The starting design is an 85-residue minibinder with four helices, set against strands and loops of a histidine kinase from Nitrospinota. The target sequence may represent just one domain of that protein.

Target: MVLKDNLGVIDTFKGAHHNHQTPDLPNTESANYRPNYIVSMLLDRANRLWIGTWGGGLSLFDPETKVFRNFTVQDDLRGNYILALKEGPDGNLWIGSNKGLIRFDGSHFLNISKTNGLIGDFVFSIEFDRDNFLWVGGHHGMTQLKIDPLSGDLFRLE

Starting design: GITPEEFTRVFEKAQNGDGDPAAIAEVVAALQNGESFEDVLENRLEQLKDIQEQVDDDNPEAKEIIGELIKDLEEQLRRFQERNS

Binder helix 1 lies against the target's Tyr37, Val39 and Trp54, while helix 2 covers Ile38, Phe61 and Phe68. Helix 3 meets Met41 and Leu43, and helix 4 runs from target Phe122 and Phe124 past Lys86 to Asn47. All structures and binding effects here are computed, and none has been tested by experiment. Each candidate is compared with the working design, the best one so far.

## Thr8Gln

Binder Thr8, in helix 1, hydrogen-bonds to target Trp54. Can the longer polar side chain of Thr8Gln do the same job?

Result: The substitution is expected to reduce affinity sharply. No reliable binding arrangement emerges, so the new contacts are unknown. The bond to Trp54 may depend on threonine's short reach.

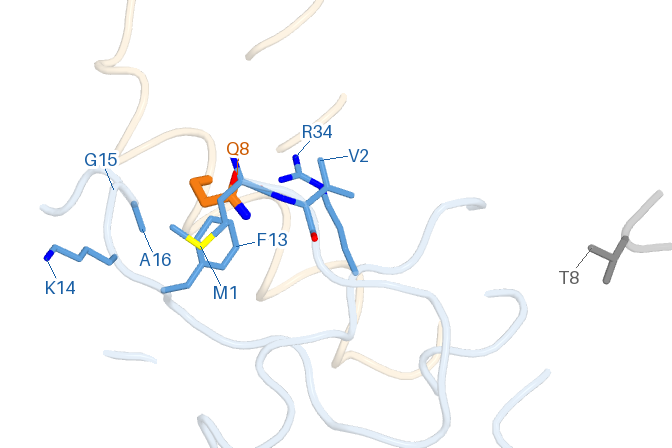
Thr8Gln overlaid on the earlier pose near target Phe13, Lys14 and Arg34, with the old side chain gray, the new one orange and target residues blue. In every panel, a dashed line is a polar contact in that particular model; a bond that most other predictions lack is treated as absent in the text.

## Gln32Trp

In binder helix 2, Gln32 rests against target Phe61. What happens when Gln32Trp offers that ring an aromatic partner?

Result: This candidate is expected to reduce affinity. The tryptophan touches target Phe61 and Lys66, but the binder shifts, separating its Asp20 from Tyr37 and its Ile65 from His139. Making room for the ring may cost more than it returns.

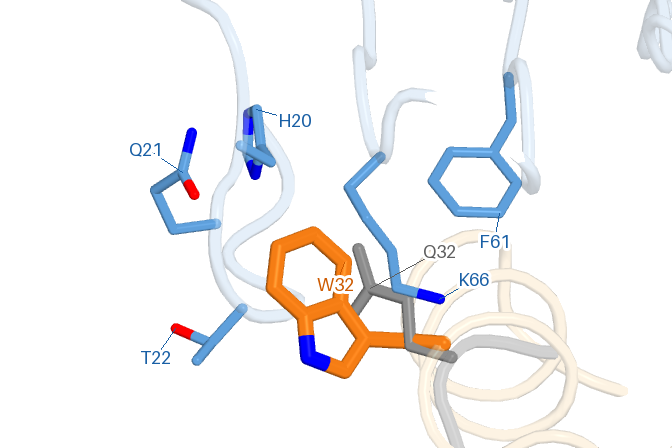
Gln32Trp with target Phe61 and Lys66.

## Asp72Leu

Binder Asp72, in helix 4, forms a salt bridge with target Lys86 but also sits near the negatively charged Glu127. How does removing its charge with Asp72Leu play out?

Result: A large reduction in affinity is expected, and the complex cannot be modeled with confidence. The salt bridge probably outweighs the nearby repulsion, and leucine is a poor partner for either charge.

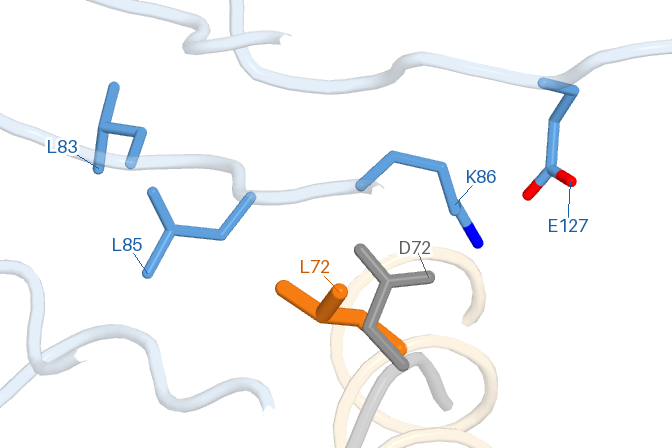
Asp72Leu overlaid on the earlier pose, with target Lys86 and Glu127.

## Val40Phe

Val40, in binder helix 3, only grazes target Met41. Is there room for the larger side chain of Val40Phe?

Result: The ring is expected to reduce affinity greatly, leaving the binder's placement uncertain. It may crowd the interface or the binder's own helices, since a light contact need not mean empty space.

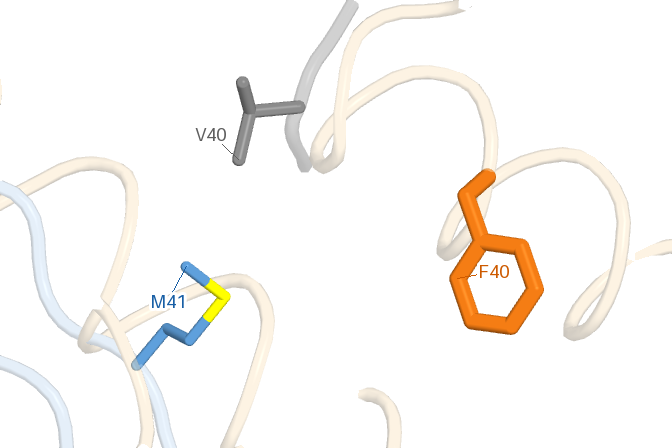
Val40Phe overlaid on the earlier pose, with target Met41.

## Arg44Ala

Also in binder helix 3, Arg44 hydrogen-bonds to the backbone of target Ile38 and lies against Ile38 and Met41. What does trimming it with Arg44Ala do?

Result: The trim is expected to enhance affinity, and this candidate becomes the working design. Alanine keeps only the Met41 contact. Binder Pro21 replaces Asp20 against target Tyr37, Leu31 replaces Ile24 against Phe68, and Leu73 reaches Ser40. Removing a long, charged side chain from these nonpolar surroundings may let the surfaces settle together, even at the price of a hydrogen bond.

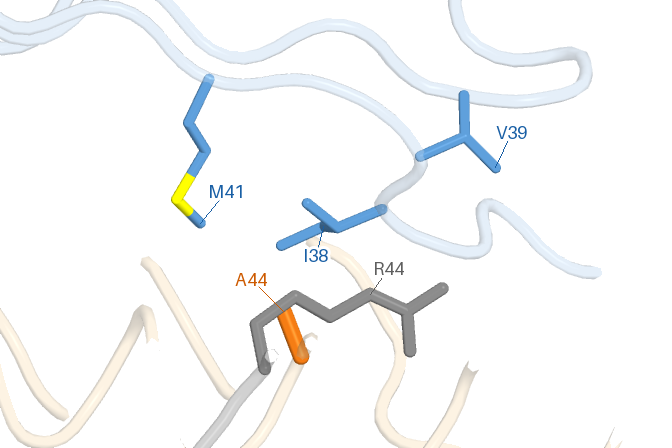
Arg44Ala with target Ile38, Val39 and Met41.

## Leu31Pro

Binder Leu31, in helix 2, now touches both Phe61 and Phe68 on the target. How does the nonpolar ring of Leu31Pro compare?

Result: Proline is expected to reduce affinity severely, and no dependable complex is predicted. It likely gives up leucine's reach into the aromatic patch. Lacking a backbone NH, it may also disturb the helix.

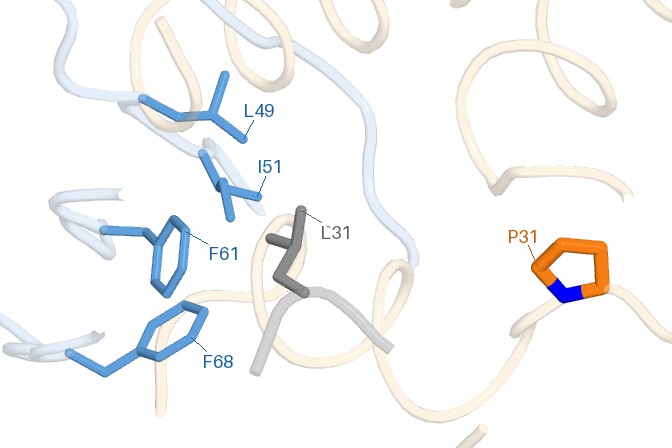
Leu31Pro overlaid on the earlier pose, with target Leu49, Phe61 and Phe68.

## Gln32Tyr

In the working design, binder Gln32 leans on target Phe68. Does Gln32Tyr, an aromatic ring tipped with a hydroxyl, suit this spot?

Result: A steep reduction in affinity is expected, with no trustworthy model of the interface. Taken with the tryptophan candidate, this suggests that the position accommodates flexible glutamine more readily than a rigid ring.

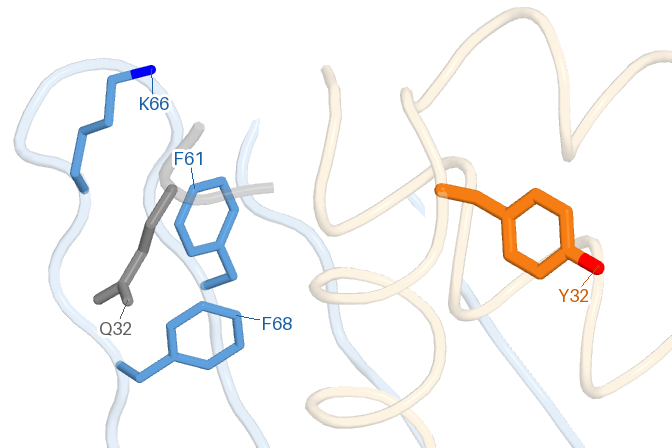
Gln32Tyr overlaid on the earlier pose, with target Phe61, Lys66 and Phe68.

## Leu48Phe

Leu48, in binder helix 3, just brushes target Ile38 and Val39. What comes of extending it with Leu48Phe?

Result: This substitution is expected to reduce affinity. The ring does pack against both residues, and binder Glu64 gains target Phe124, while binder Leu73 loses Ser40. These contacts do not clearly explain the decline.

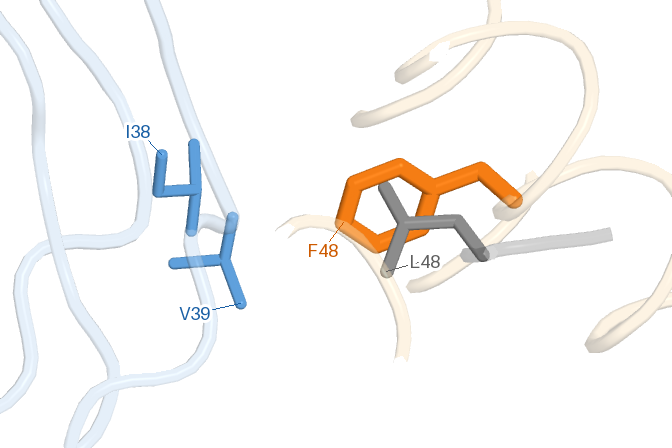
Leu48Phe with target Ile38 and Val39.

## Gln76Glu

Binder Gln76, in helix 4, touches target Leu42 and hydrogen-bonds to the backbone of Leu43. Gln76Glu keeps the shape and adds a negative charge. Are the two interchangeable?

Result: Glutamate is expected to reduce affinity drastically, and the binder finds no convincing placement. Glutamine's amide may donate its hydrogen bond to a backbone carbonyl, which a charged glutamate cannot do.

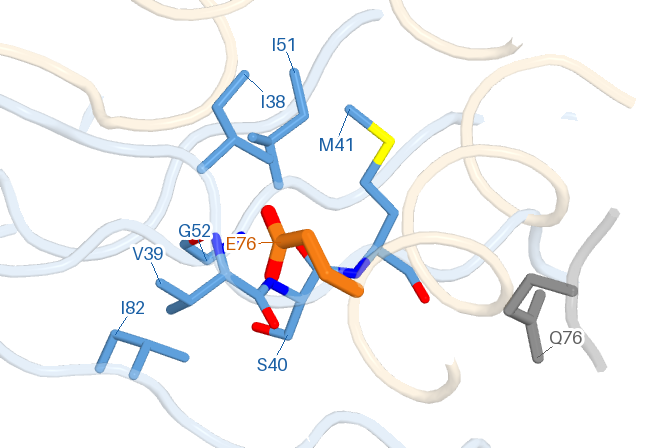
Gln76Glu overlaid on the earlier pose, with target Val39, Ser40 and Met41.

## Phe11Pro

Phe11, in binder helix 1, packs against target Tyr37 and Val39, and its backbone hydrogen-bonds to Tyr37. How does the interface respond to Phe11Pro?

Result: The change is expected to reduce affinity substantially. Proline makes no lasting target contact, and the binder moves. Some contacts form elsewhere, but binder Thr8 loses its bond to Trp54, and Pro21 and Ile24 leave Tyr37 and Asn36. Both the missing ring and a distorted helix could contribute.

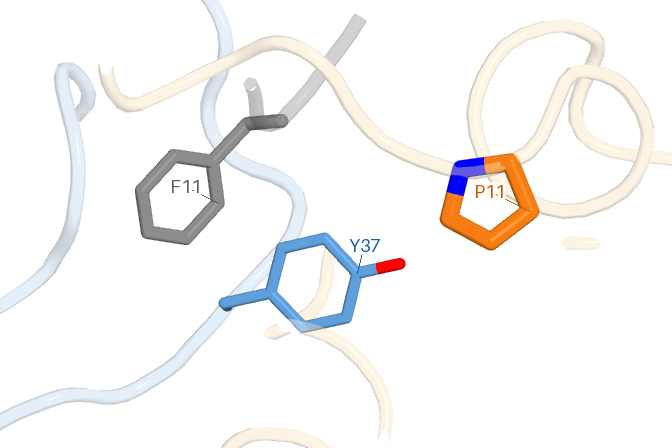
Phe11Pro beside target Tyr37, with the old binder overlaid on the new pose.

## Ala23Thr

Ala23, in the binder loop leading into helix 2, makes only faint contact with target Asn36. What does the small branched side chain of Ala23Thr bring?

Result: Threonine is expected to enhance affinity, so it joins Arg44Ala in the working design. It packs against target Tyr37, while binder Thr8 gains Pro35 and binder Ala25 gains Thr28. The modest addition may fill a gap beside the target loop, and branching is often easier to accommodate outside a helix.

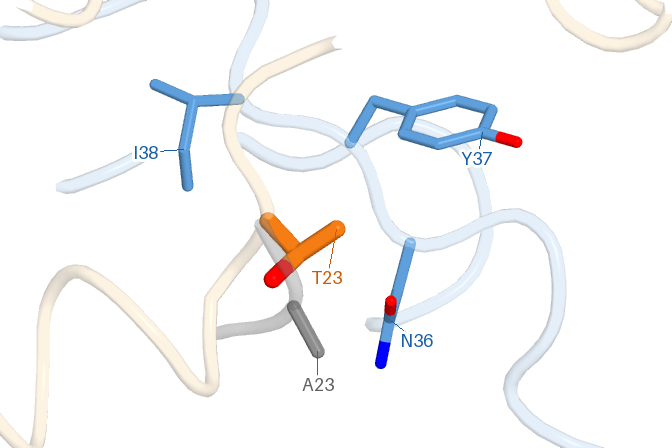
Ala23Thr with target Asn36, Tyr37 and Ile38.

## Ile24Val

Next door in helix 2, binder Ile24 contacts target Pro26, Asn36, Ile38, Ile51 and Thr53, and shares a backbone hydrogen bond with Asn36. Does the single carbon removed by Ile24Val matter?

Result: The shorter residue is expected to reduce affinity. Valine touches only target Phe68, and binder Thr8, Ala22 and Thr23 lose their packing against Pro35, Ile38 and Tyr37, respectively. Isoleucine seems to fill this pocket in a way that also seats the neighboring loop.

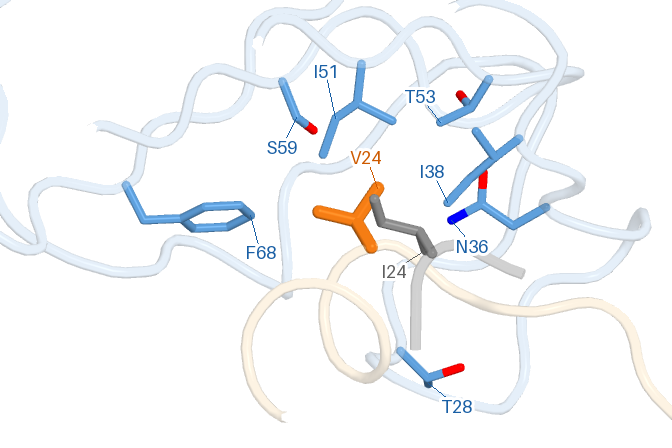
Ile24Val with target Asn36, Ile38, Ile51, Thr53 and Phe68.

## Gln15Ile

Binder Gln15, in helix 1, hydrogen-bonds to target Tyr37. What if Gln15Ile presents a nonpolar surface instead?

Result: Affinity is expected to stay about the same, and the working design keeps glutamine. Isoleucine packs against Tyr37, and binder Pro4 and Phe7 gain target His139 and Phe122. Binder Thr8 trades its Trp54 hydrogen bond for packing and loses Pro35, while Ala22 loses its packing on Ile38. The gains and losses appear to cancel.

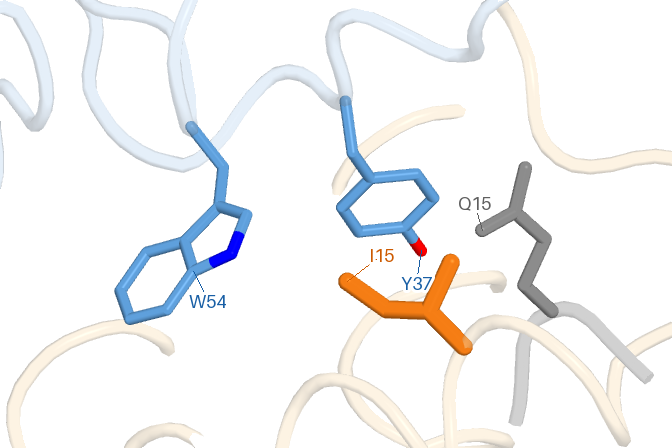
Gln15Ile near target Tyr37 and Trp54, with the old binder overlaid on the new pose.

## Phe7Leu

In binder helix 1, Phe7 lies against target Trp54. Can the aliphatic side chain of Phe7Leu stand in for the ring?

Result: Leucine is expected to reduce affinity. It touches both Trp54 and Phe122, and binder Phe11, Ala44 and Leu48 add contacts. However, binder Thr8 loses target Pro35, and Ala22 loses both its packing and its backbone hydrogen bond with Ile38. The aromatic pairing may help keep the binder aligned with that target loop.

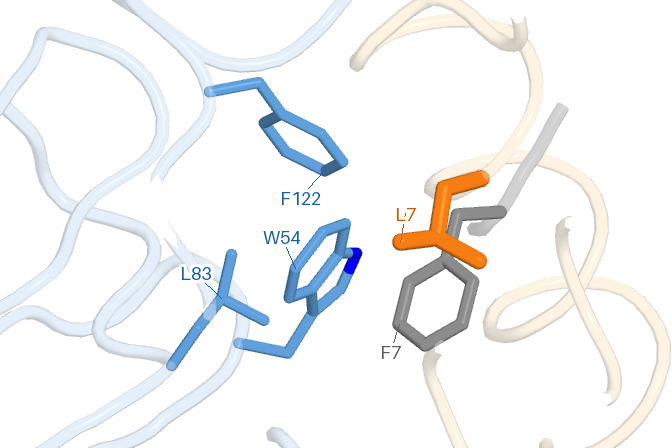
Phe7Leu with target Trp54, Leu83 and Phe122.

## Gln76Glu with Thr23 present

Binder Gln76 still touches target Leu42 and bonds to the Leu43 backbone. How does Gln76Glu fare now that the working design includes Ala23Thr?

Result: Once again, it is expected to reduce affinity greatly. Glutamate holds no stable target contact, and the binder shifts enough that its distant Phe7 and Thr8 both lose Trp54. The repeat supports a need for the neutral amide.

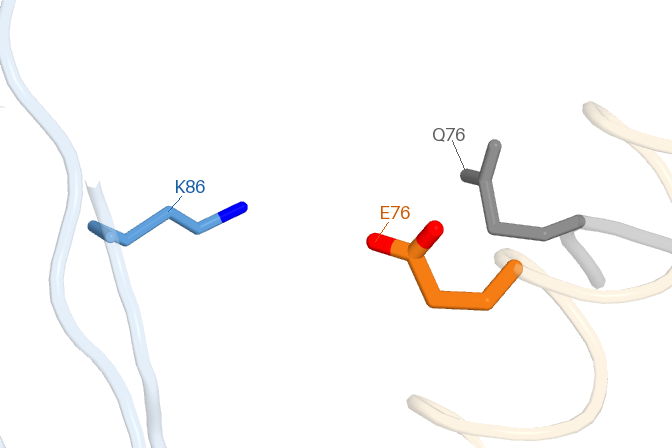
Gln76Glu near target Lys86, with the old binder overlaid on the new pose.

## Leu31Lys

Binder Leu31 remains against target Phe61 and Phe68. Lysine suits helices and can pair its charge with aromatic rings, so how does Leu31Lys behave?

Result: A major reduction in affinity is expected, with no credible bound arrangement. Because lysine and proline both fare poorly, leucine's nonpolar fit probably matters beyond simply preserving the helix.

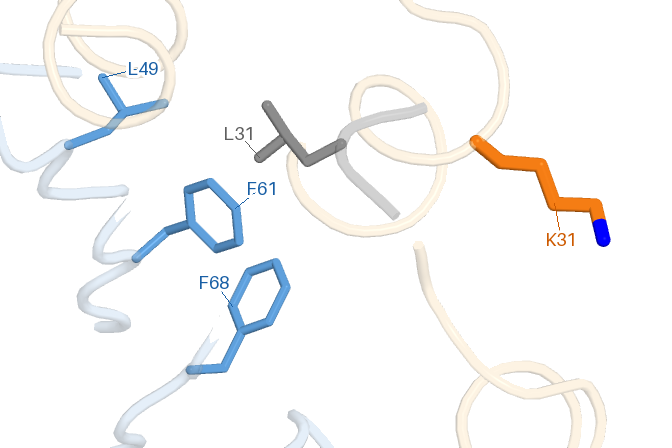
Leu31Lys overlaid on the earlier pose, with target Leu49, Phe61 and Phe68.

## What the predictions favor

The best design carries Ala23Thr and Arg44Ala. Together they are expected to enhance affinity greatly over the start, and the interface is modeled with confidence.

Final design: GITPEEFTRVFEKAQNGDGDPATIAEVVAALQNGESFEDVLENALEQLKDIQEQVDDDNPEAKEIIGELIKDLEEQLRRFQERNS

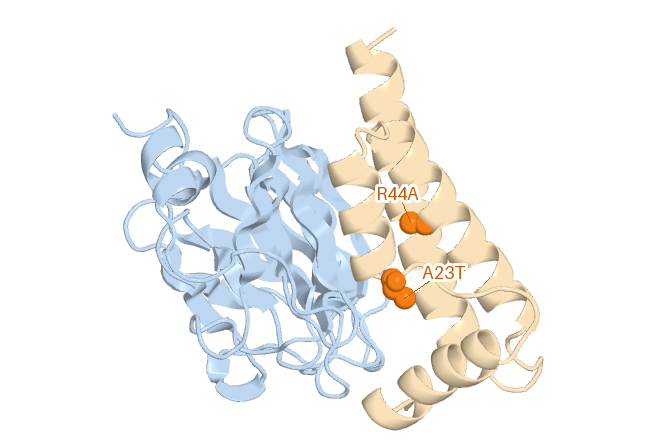
The final complex, with the target pale blue, the binder pale orange and the side chains that differ from the start as orange spheres.

The predictions favor closely fitted nonpolar side chains on the binder: Phe7 against target Trp54, Phe11 against Tyr37 and Val39, Ile24 in the pocket by Ile38 and Ile51, and Leu31 on Phe61 and Phe68. Small residues suit two other sites, with Thr23 beside target Tyr37 and Ala44 over Met41. Binder Phe37, Ile65, Leu69 and Phe80 also supply packing, though alternatives were not tried.

Among polar contacts, the models prefer binder Thr8 for target Trp54, a negative Asp72 for Lys86, and a neutral Gln76 for the Leu43 backbone. Position 15 accepts either glutamine or isoleucine. They argue against aromatic rings at binder positions 32, 40 and 48, proline at helical positions 11 and 31, and new charges at 31 and 76. Overall, they favor side chains that keep the binder seated along the target's Pro35 to Leu43 stretch over those that merely add local contacts.